# Side-chain choices in a minibinder for a MarR-type protein

The target was an HTH marR-type domain-containing protein from Roseobacteraceae, possibly a single domain of it, and the starting design was a 65-residue minibinder.

Target sequence: MPVPTRVTDDGVRVIDINVYAPYFLASINSSLSRGASALYQSEFGVGVTEWRVLSWIATEPGCGAARICDGIAIDKGAVSRAITRLETMGLLSATPAANDPRRKYLTLTEAGFDLHARMMEVALEREIELLDGVDPKDYEAFLRVMRKLRANVKHL

Starting binder sequence: QPKGAGALEMLLDRLNNPKATDDQRAMLARILERIQKRYEKEYGEDNETAQAFKKAYEEYLERVQ

This is the structural model for those sequences.
């Protein structure tokens, strides 16, 4: 297994960005997010944060904002602003909990599910293009590795 | 191998999955058409990859009639 370091011309040992897995994860996600943000804004009038929040609620109806922050690993302020924008657009409903009105359960409206369906096709187009030239066996192995990394990262 | 050929292979693998539902197949077919049209716009209607996506989309349409 390759060691994720190299030696510079000046003799200094440094991280090898071509082997160091966390750099791949960070740089690929940053590039995907910038492209998605521009595209979703132009086609749907929402950004990538709104897409991530919308899609999380579609998969887990009735969740709260804290669950979304934890699941997507983005900051609470960004999630709160996205929820407010989506609610203002009539795409989600926030229902106060009977025991704690400050805690809200989030569900998509019919318009929210319609937008999710349209955006999902664009998101899947982008995903398939990302996989151009990837062998299906390598992709299956990649998903197995990603699931292990996702489990392991909880203990870091 | 032409740009996009691997994406078509992956998309067809998903489309031909016997566990896929009719709704999932219809969605995948719309993605075929979206990619076809983008390649036509960027590379021309005679582009080899665009034609392959077009053929796959037309085969789907014949199957669901």
């Amino acid at each position: 297994m390759p060691v994720p370091t190299r030696v510079t011309d000046d003799g200094v040992r440094v991280i090898d960005i071509n082997v160091y897995a966390p750099y791949f994860l960070a740089s690929i996600n940053s590039s995907l997010s910038r492209g998605a943000s521009a595209l979703y804004q132009s086609e749907f009038g929402v950004g990538v944060t709104e897409w991530r929040v919308l899609s999380w609620i579609a998969t887990e109806p009735g969740c709260g904002a804290a669950r979304i922050c934890d699941g997507i690993a983005i900051d609470k302020g960004a999630v709160s602003r996205a929820i407010t924008r989506l609610e203002t657009m009539g795409l989600l409903s926030a229902t106060p909990a009977a025991n704690d009105p400050r805690r809200k359960y989030l569900t998509l409206t019919e318009a929210g599910f319609d937008l999710h369906a349209r955006m999902m096709e664009v998101a899947l187009e982008r995903e398939i293009e990302l996989l151009d030239g990837v062998d299906p066996k390598d992709y299956e192995a990649f998903l197995r590795v990603m699931r292990k990394l996702r489990a392991n990262v909880k203990h870091l | 191998q032409p740009k996009g050929a691997g994406a078509l292979e992956m998309l067809l693998d998903r489309l031909n999955n016997p566990k896929a539902t009719d709704d999932q197949r219809a969605m995948l077919a719309r993605i075929l058409e979206r990619i076809q049209k983008r390649y036509e716009k960027e590379y021309g209607e005679d582009n080899e990859t665009a034609q392959a996506f077009k053929k796959a989309y037309e085969e789907y349409l014949e199957r669901v009639q």

The site ran mainly from Met120 to Glu140 of the target, over helical surface and a loop from Asp132 to Asp135. Acidic residues surrounded the hydrophobic Leu124, Ile128, Leu131 and Pro136. The binder faced this surface with helices 1 and 2.

All structures and binding changes described here were computed predictions, not measurements. Each candidate was made from, and compared with, the current lead, initially the starting design. Substitutions always refer to the binder, and residues numbered above 65 belong to the target.

## 1. Ile35Lys

Ile35Lys, in helix 2, gave a predicted loss. Isoleucine had packed against target Glu125. Lysine kept that contact and added a salt bridge to Glu129, while binder Arg34 gained one to Glu121. These contacts did not explain the loss, although exposed ion pairs often repay little of the cost of shedding water. The lead was unchanged.

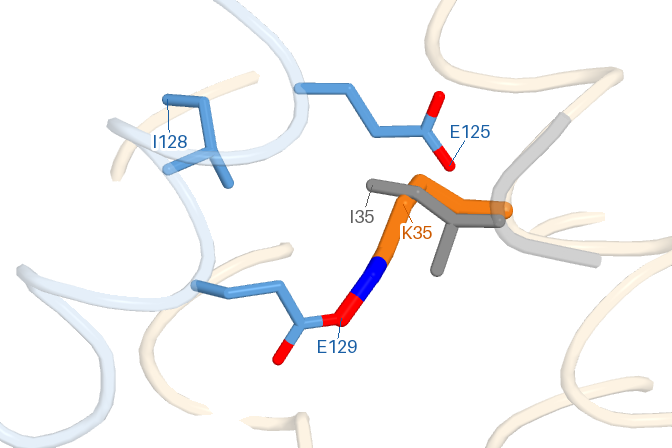
Ile35Lys beside target Glu125, Ile128 and Glu129, with the old side chain gray, the new one orange and target residues blue. In every panel, a dashed line is a polar contact in that particular model; the text goes by what most predictions agree on, which may be fewer bonds.

## 2. Met27Leu/Tyr39Asp

Met27Leu/Tyr39Asp was predicted to be neutral. Both positions lay in helix 2. Methionine had rested on target Glu121 and Leu124, whereas leucine met Met120 and Leu124. Tyr39 had only grazed Glu129, and aspartate made no lasting contact. Either both changes mattered little or they offset each other, and neither was kept.

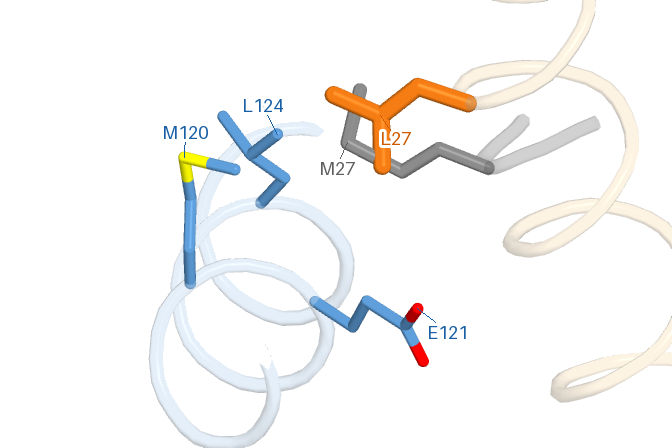
Met27Leu with target Met120, Glu121 and Leu124.

## 3. Gly4Asn

Gly4Asn was predicted to strengthen binding. In the loop before helix 1, glycine had made a backbone hydrogen bond to target Asp132. Asparagine instead packed against Glu129 and hydrogen-bonded to it. A neutral amide can donate a hydrogen bond to a carboxylate, which probably suited this acidic edge. The candidate became the current lead.

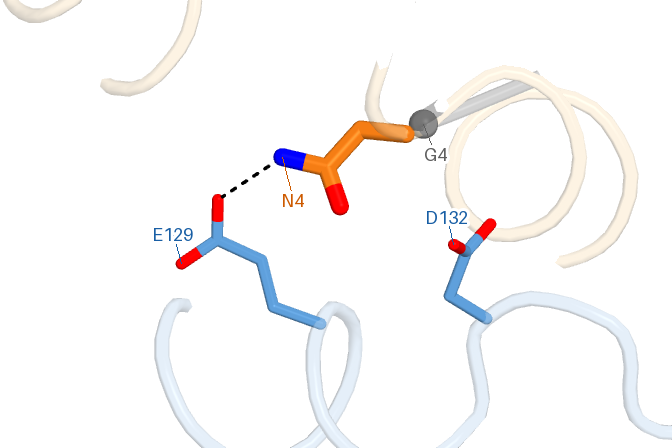
Gly4Asn near target Glu129 and Asp132.

## 4. Ala7Gln

A large predicted loss followed Ala7Gln. Alanine, in helix 1, had nestled against target Ile128 and Asp132 while its backbone hydrogen-bonded to Asp132. With glutamine, the binder could not be placed reliably on the target. So close an approach probably left little room beyond a methyl group, and alanine stayed.

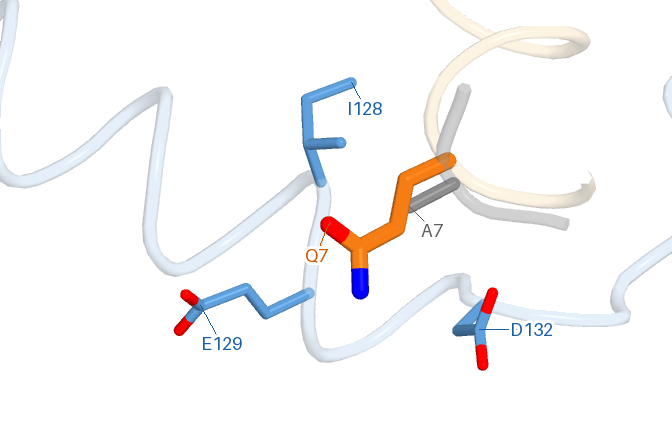
Ala7Gln with target Ile128, Glu129 and Asp132.

## 5. Ala7Leu/Arg14Ser

Ala7Leu/Arg14Ser was predicted to be strongly deleterious, and was discarded. No dependable binding arrangement emerged. Leucine enlarged position 7, while serine removed a helix 1 arginine that had formed a salt bridge with target Glu127 and lain against Ile128. Crowding and lost reach were both plausible causes, but could not be separated.

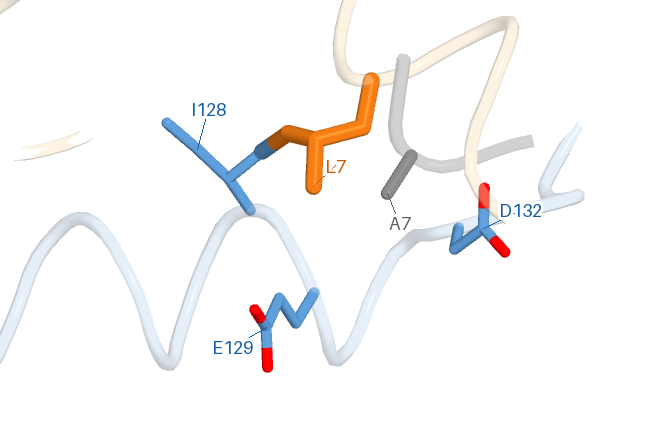
Ala7Leu beside target Ile128, Glu129 and Asp132.

## 6. Arg14Ser/Ile31Ala/Arg38His

Arg14Ser/Ile31Ala/Arg38His was predicted to weaken binding greatly. Besides the Arg14 contacts, the lead had relied on helix 2, where Ile31 covered target Leu124 and Glu125 and Arg38 paired with Glu125 and Glu129. The candidate's placement was uncertain. Shortening all three side chains probably removed too much packing and positive charge together, so the lead stood.

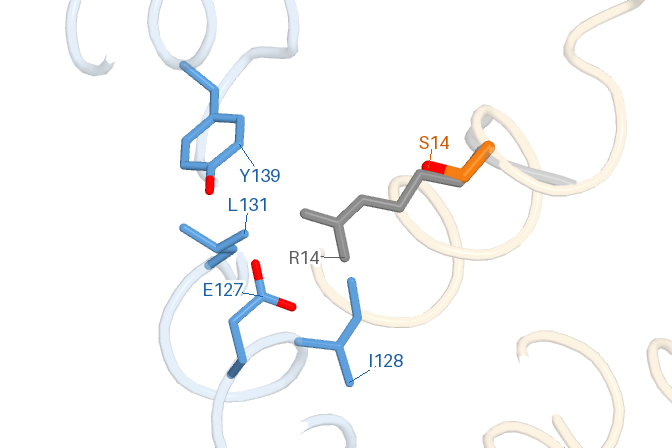
Arg14Ser, with the variant laid onto the earlier design's pose, near target Glu127, Ile128, Leu131 and Tyr139.

## 7. Arg14Phe

Arg14Phe produced a predicted loss and was not kept. Phenylalanine maintained neither the salt bridge to target Glu127 nor the packing on Ile128. Binder Met10 also left Val134 and Pro136, and Asp13 left Pro136. New helix 2 contacts, Arg34 with target Glu43 and Ile35 with Glu129, did not compensate. Arginine's flexible stem and charged tip apparently helped seat helix 1.

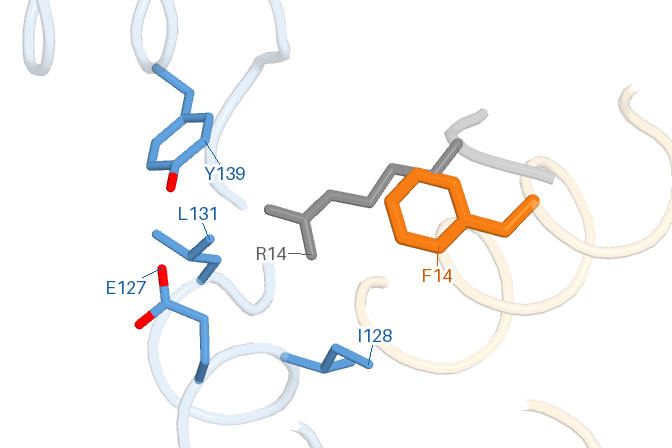
Arg14Phe with target Glu127, Ile128, Leu131 and Tyr139.

## 8. Arg14Tyr/Ile31Val/Ile35Leu

For Arg14Tyr/Ile31Val/Ile35Leu, the predicted loss was large. Tyrosine still touched target Ile128 but lacked the Glu127 salt bridge. Val31 and Leu35 kept their predecessors' contacts and added Glu121 and Glu129, respectively. Helix 2 gained further contacts, yet in helix 1 Ala7 stopped packing on Asp132 and Met10 left Val134 and Pro136. The resemblance to Arg14Phe suggested a role for position 14, without isolating it. The candidate was dropped.

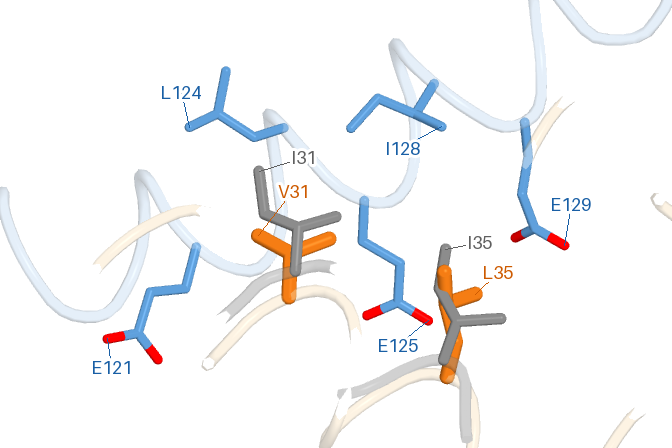
Ile31Val and Ile35Leu with target Glu121, Leu124, Glu125, Ile128 and Glu129.

## 9. Asp13Tyr/Ile31Val

Asp13Tyr/Ile31Val was predicted to be beneficial. In helix 1, tyrosine retained aspartate's contact with target Pro136 and added a hydrogen bond to Glu140. Aromatic rings pack well on proline, and the substitution also removed a negative charge facing an acidic surface. Valine covered Leu124 and Glu125 as isoleucine had. Tyrosine offered the clearer explanation, though it was not tested alone. Both substitutions entered the current lead.

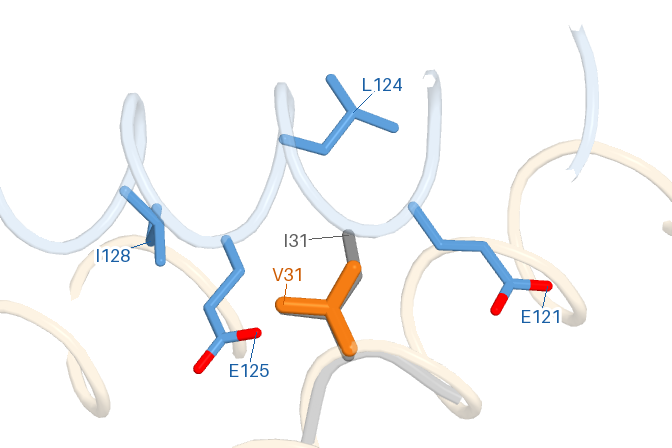
Ile31Val against target Glu121, Leu124, Glu125 and Ile128.

## 10. Met10Lys/Ile35Met

Met10Lys/Ile35Met brought a large predicted loss. Met10, in helix 1, had filled a patch formed by target Ile128, Leu131, Val134, Pro136 and Tyr139. Lysine hydrogen-bonded to the backbone of Leu131 and Val134 but no longer reached Pro136 or Tyr139. The backbone bonds from binder Gly6 and Ala7 to Asp132 also vanished. Met35 added Glu129 to its existing Glu125 contact. A charge in the hydrophobic patch was the likelier problem, and neither change was retained.

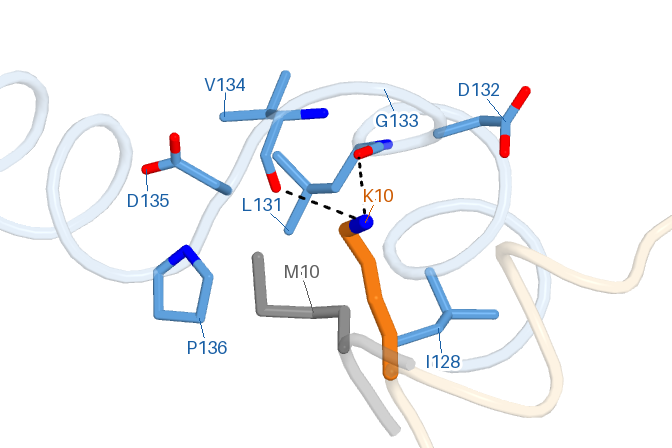
Met10Lys with target Ile128 and the stretch from Leu131 to Pro136.

## 11. Asn4Phe/Ala7Lys/Met27Asn

Asn4Phe/Ala7Lys/Met27Asn was predicted to weaken binding severely. Phenylalanine gave up the hydrogen bond to target Glu129, and Asn27 only brushed Met120 and Leu124. Lys7 formed salt bridges with Glu129 and Asp132, but binder Gly6 lost its backbone bond to Asp132, and Glu9 came near the like-charged Asp135. Any of the three substitutions might have contributed, and the lead remained.

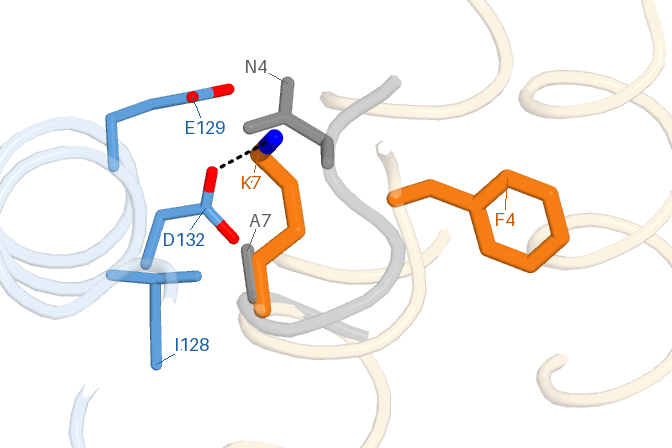
Ala7Lys and Asn4Phe near target Ile128, Glu129 and Asp132.

## 12. Arg34Tyr

Arg34Tyr was predicted to be highly deleterious. This helix 2 arginine had lain along target Glu121 and formed a salt bridge with Glu125. Tyrosine packed on Glu121, Val122 and Glu125, but could not pair charges. Binder Arg30 also lost its packing and salt bridge with Glu121, and Val31 lost Glu125. The ring seemed to disturb a cooperating group of contacts, so arginine was retained.

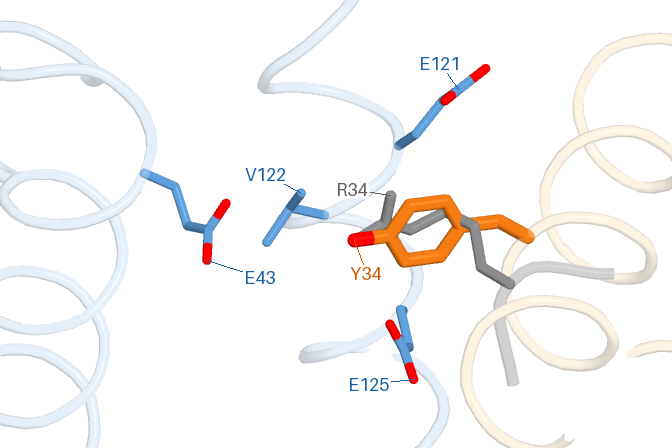
Arg34Tyr with target Glu43, Glu121, Val122 and Glu125.

## 13. Leu15Met/Met27Leu/Arg38Lys

A predicted gain came from Leu15Met/Met27Leu/Arg38Lys. Position 15, in helix 1, had no persistent target contact before or after. Leu27 again traded target Glu121 for Met120 while keeping Leu124, and Lys38 preserved the salt bridges to Glu125 and Glu129. Leucine's more hydrophobic surroundings may have helped, but it had also appeared in a neutral candidate, and the contacts left the source of the gain unclear. All three substitutions joined the current lead.

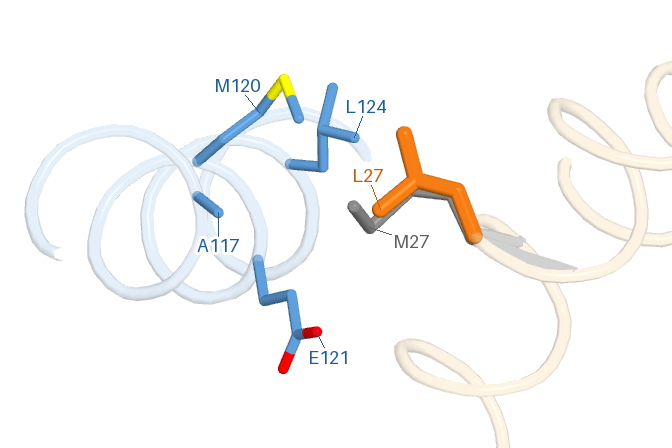
Met27Leu beside target Ala117, Met120, Glu121 and Leu124.

## 14. Ala7Leu/Met10Ala/Val31Trp

Ala7Leu/Met10Ala/Val31Trp caused a large predicted loss and was set aside. The complex could not be modelled with confidence. Leucine added bulk beside target Ile128 and Asp132, alanine withdrew methionine from its hydrophobic patch, and tryptophan put a large ring where valine had met Leu124 and Glu125. Each could have spoiled the fit.

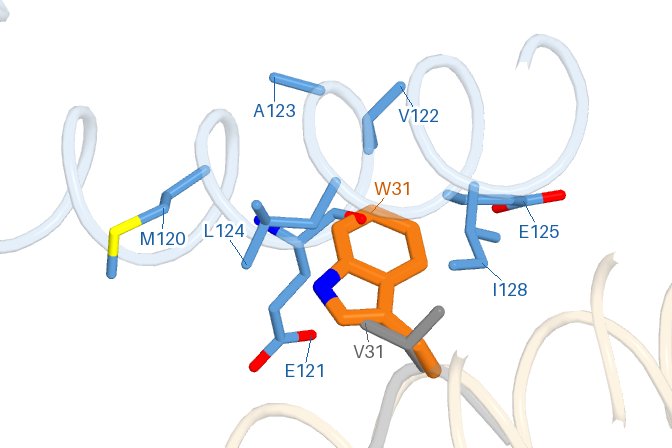
Val31Trp, with the variant laid onto the earlier design's pose, near target residues Met120 to Glu125 and Ile128.

## 15. Ala7Arg

Ala7Arg was predicted to weaken binding sharply. Arginine kept the packing on target Ile128 and Asp132 and formed salt bridges with Glu129 and Asp132. However, the backbone bonds from binder positions 6 and 7 to Asp132 disappeared, as did the Asn4 bond to Glu129. As with the other replacements here, extra size probably prevented a close approach, even when the charge was complementary. Alanine was kept.

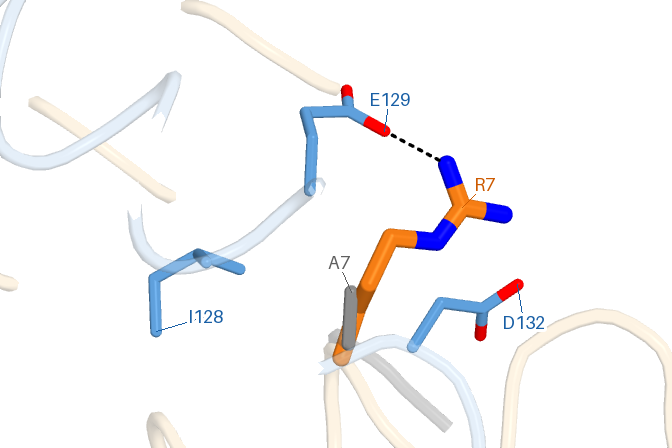
Ala7Arg with target Ile128, Glu129 and Asp132.

## 16. Leu11Ile/Leu27Lys/Arg30Phe

With Leu11Ile/Leu27Lys/Arg30Phe, the prediction was again a large loss. Ile11, in helix 1, touched target Ile128 as leucine had. Lys27 kept Met120 but lost Leu124, and Phe30 merely skimmed Glu121, where arginine had packed and formed a salt bridge. The thinner contacts along helix 2 were the most apparent explanation, though no substitution was isolated. The lead was unchanged.

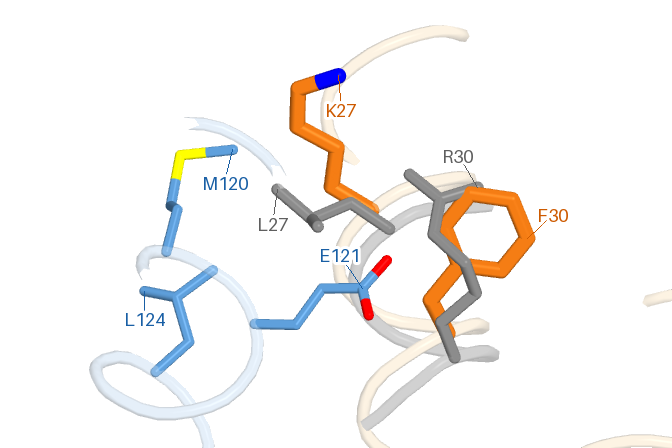
Leu27Lys and Arg30Phe near target Met120, Glu121 and Leu124.

## 17. Asn4Asp/Leu27Val

Asn4Asp/Leu27Val was predicted to be deleterious. Aspartate resembled asparagine in shape, but replaced the hydrogen bond to target Glu129 with a negative charge close to Glu129 and Asp132. The shorter Val27 reached Met120 but not Leu124. Repulsion and reduced packing may both have contributed, and the candidate was not adopted.

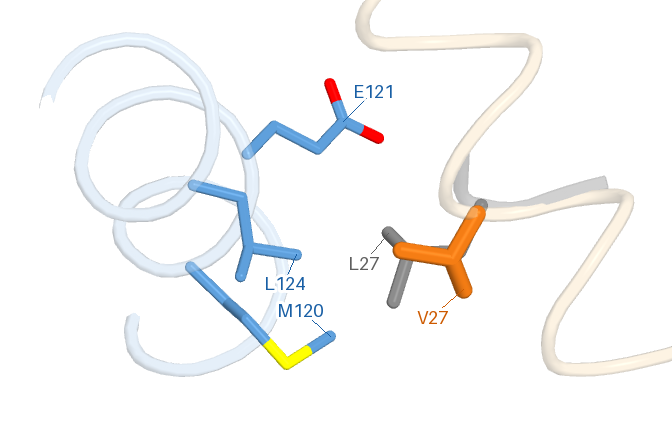
Leu27Val beside target Met120, Glu121 and Leu124.

## 18. Leu11Lys

Leu11Lys gave a large predicted loss. Leucine had packed against target Ile128, and with lysine no reliable binding geometry was found. Despite the acidic surroundings, this position apparently needed a nonpolar side chain to cover Ile128. Leucine stayed.

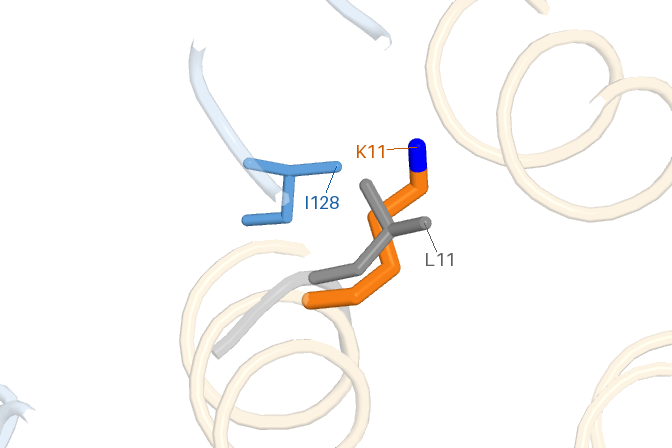
Leu11Lys next to target Ile128.

## The final design and what the target wants

The best design was candidate 13, which carried Gly4Asn/Asp13Tyr/Leu15Met/Met27Leu/Ile31Val/Arg38Lys relative to the start. It showed a large predicted gain over the starting design, with a confidently modelled interface.

Final binder sequence: QPKNAGALEMLLYRMNNPKATDDQRALLARVLERIQKKYEKEYGEDNETAQAFKKAYEEYLERVQ

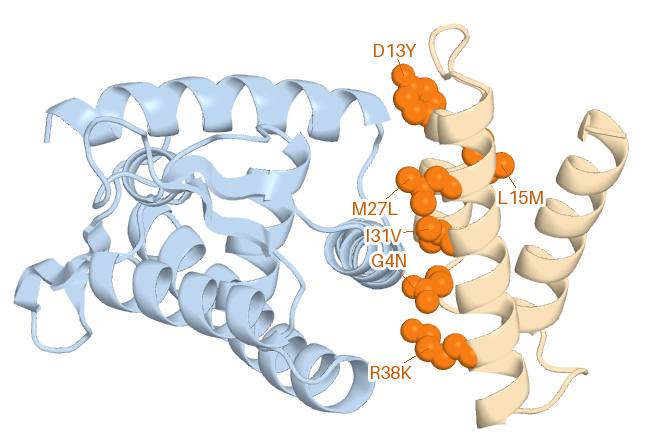
The whole final complex, with the target pale blue, the binder pale orange and side chains that differ from the start shown as orange spheres.

The predictions favored a close-fitting hydrophobic center on target Ile128. Binder position 7 needed to stay as small as alanine, apparently so that the backbone at 6 and 7 could reach Asp132. Leu11 covered Ile128, and Met10 extended into the patch running to Pro136 and Tyr139. On helix 2, moderate aliphatic side chains suited the area around Leu124, with leucine or methionine at 27 and valine or isoleucine at 31. Isoleucine remained the choice at 35.

Around this center, the predictions favored partners for the target's carboxylates: Arg14 for Glu127, Arg30 for Glu121, Arg34 for Glu125, and lysine or arginine at 38 for Glu125 and Glu129. Neutral hydrogen-bond donors suited the edges, with Asn4 at Glu129 and, less certainly, Tyr13 at Pro136 and Glu140.

The predictions argued against bulk at 7, lysine at 11 or 35, and aromatic replacements for Arg14 or Arg34. Combined substitutions also cast doubt on charge at 10, an acid at 4, a ring at 30, and short or polar residues at 27. Although the site was acidic, added salt bridges did not make up for a disturbed fit.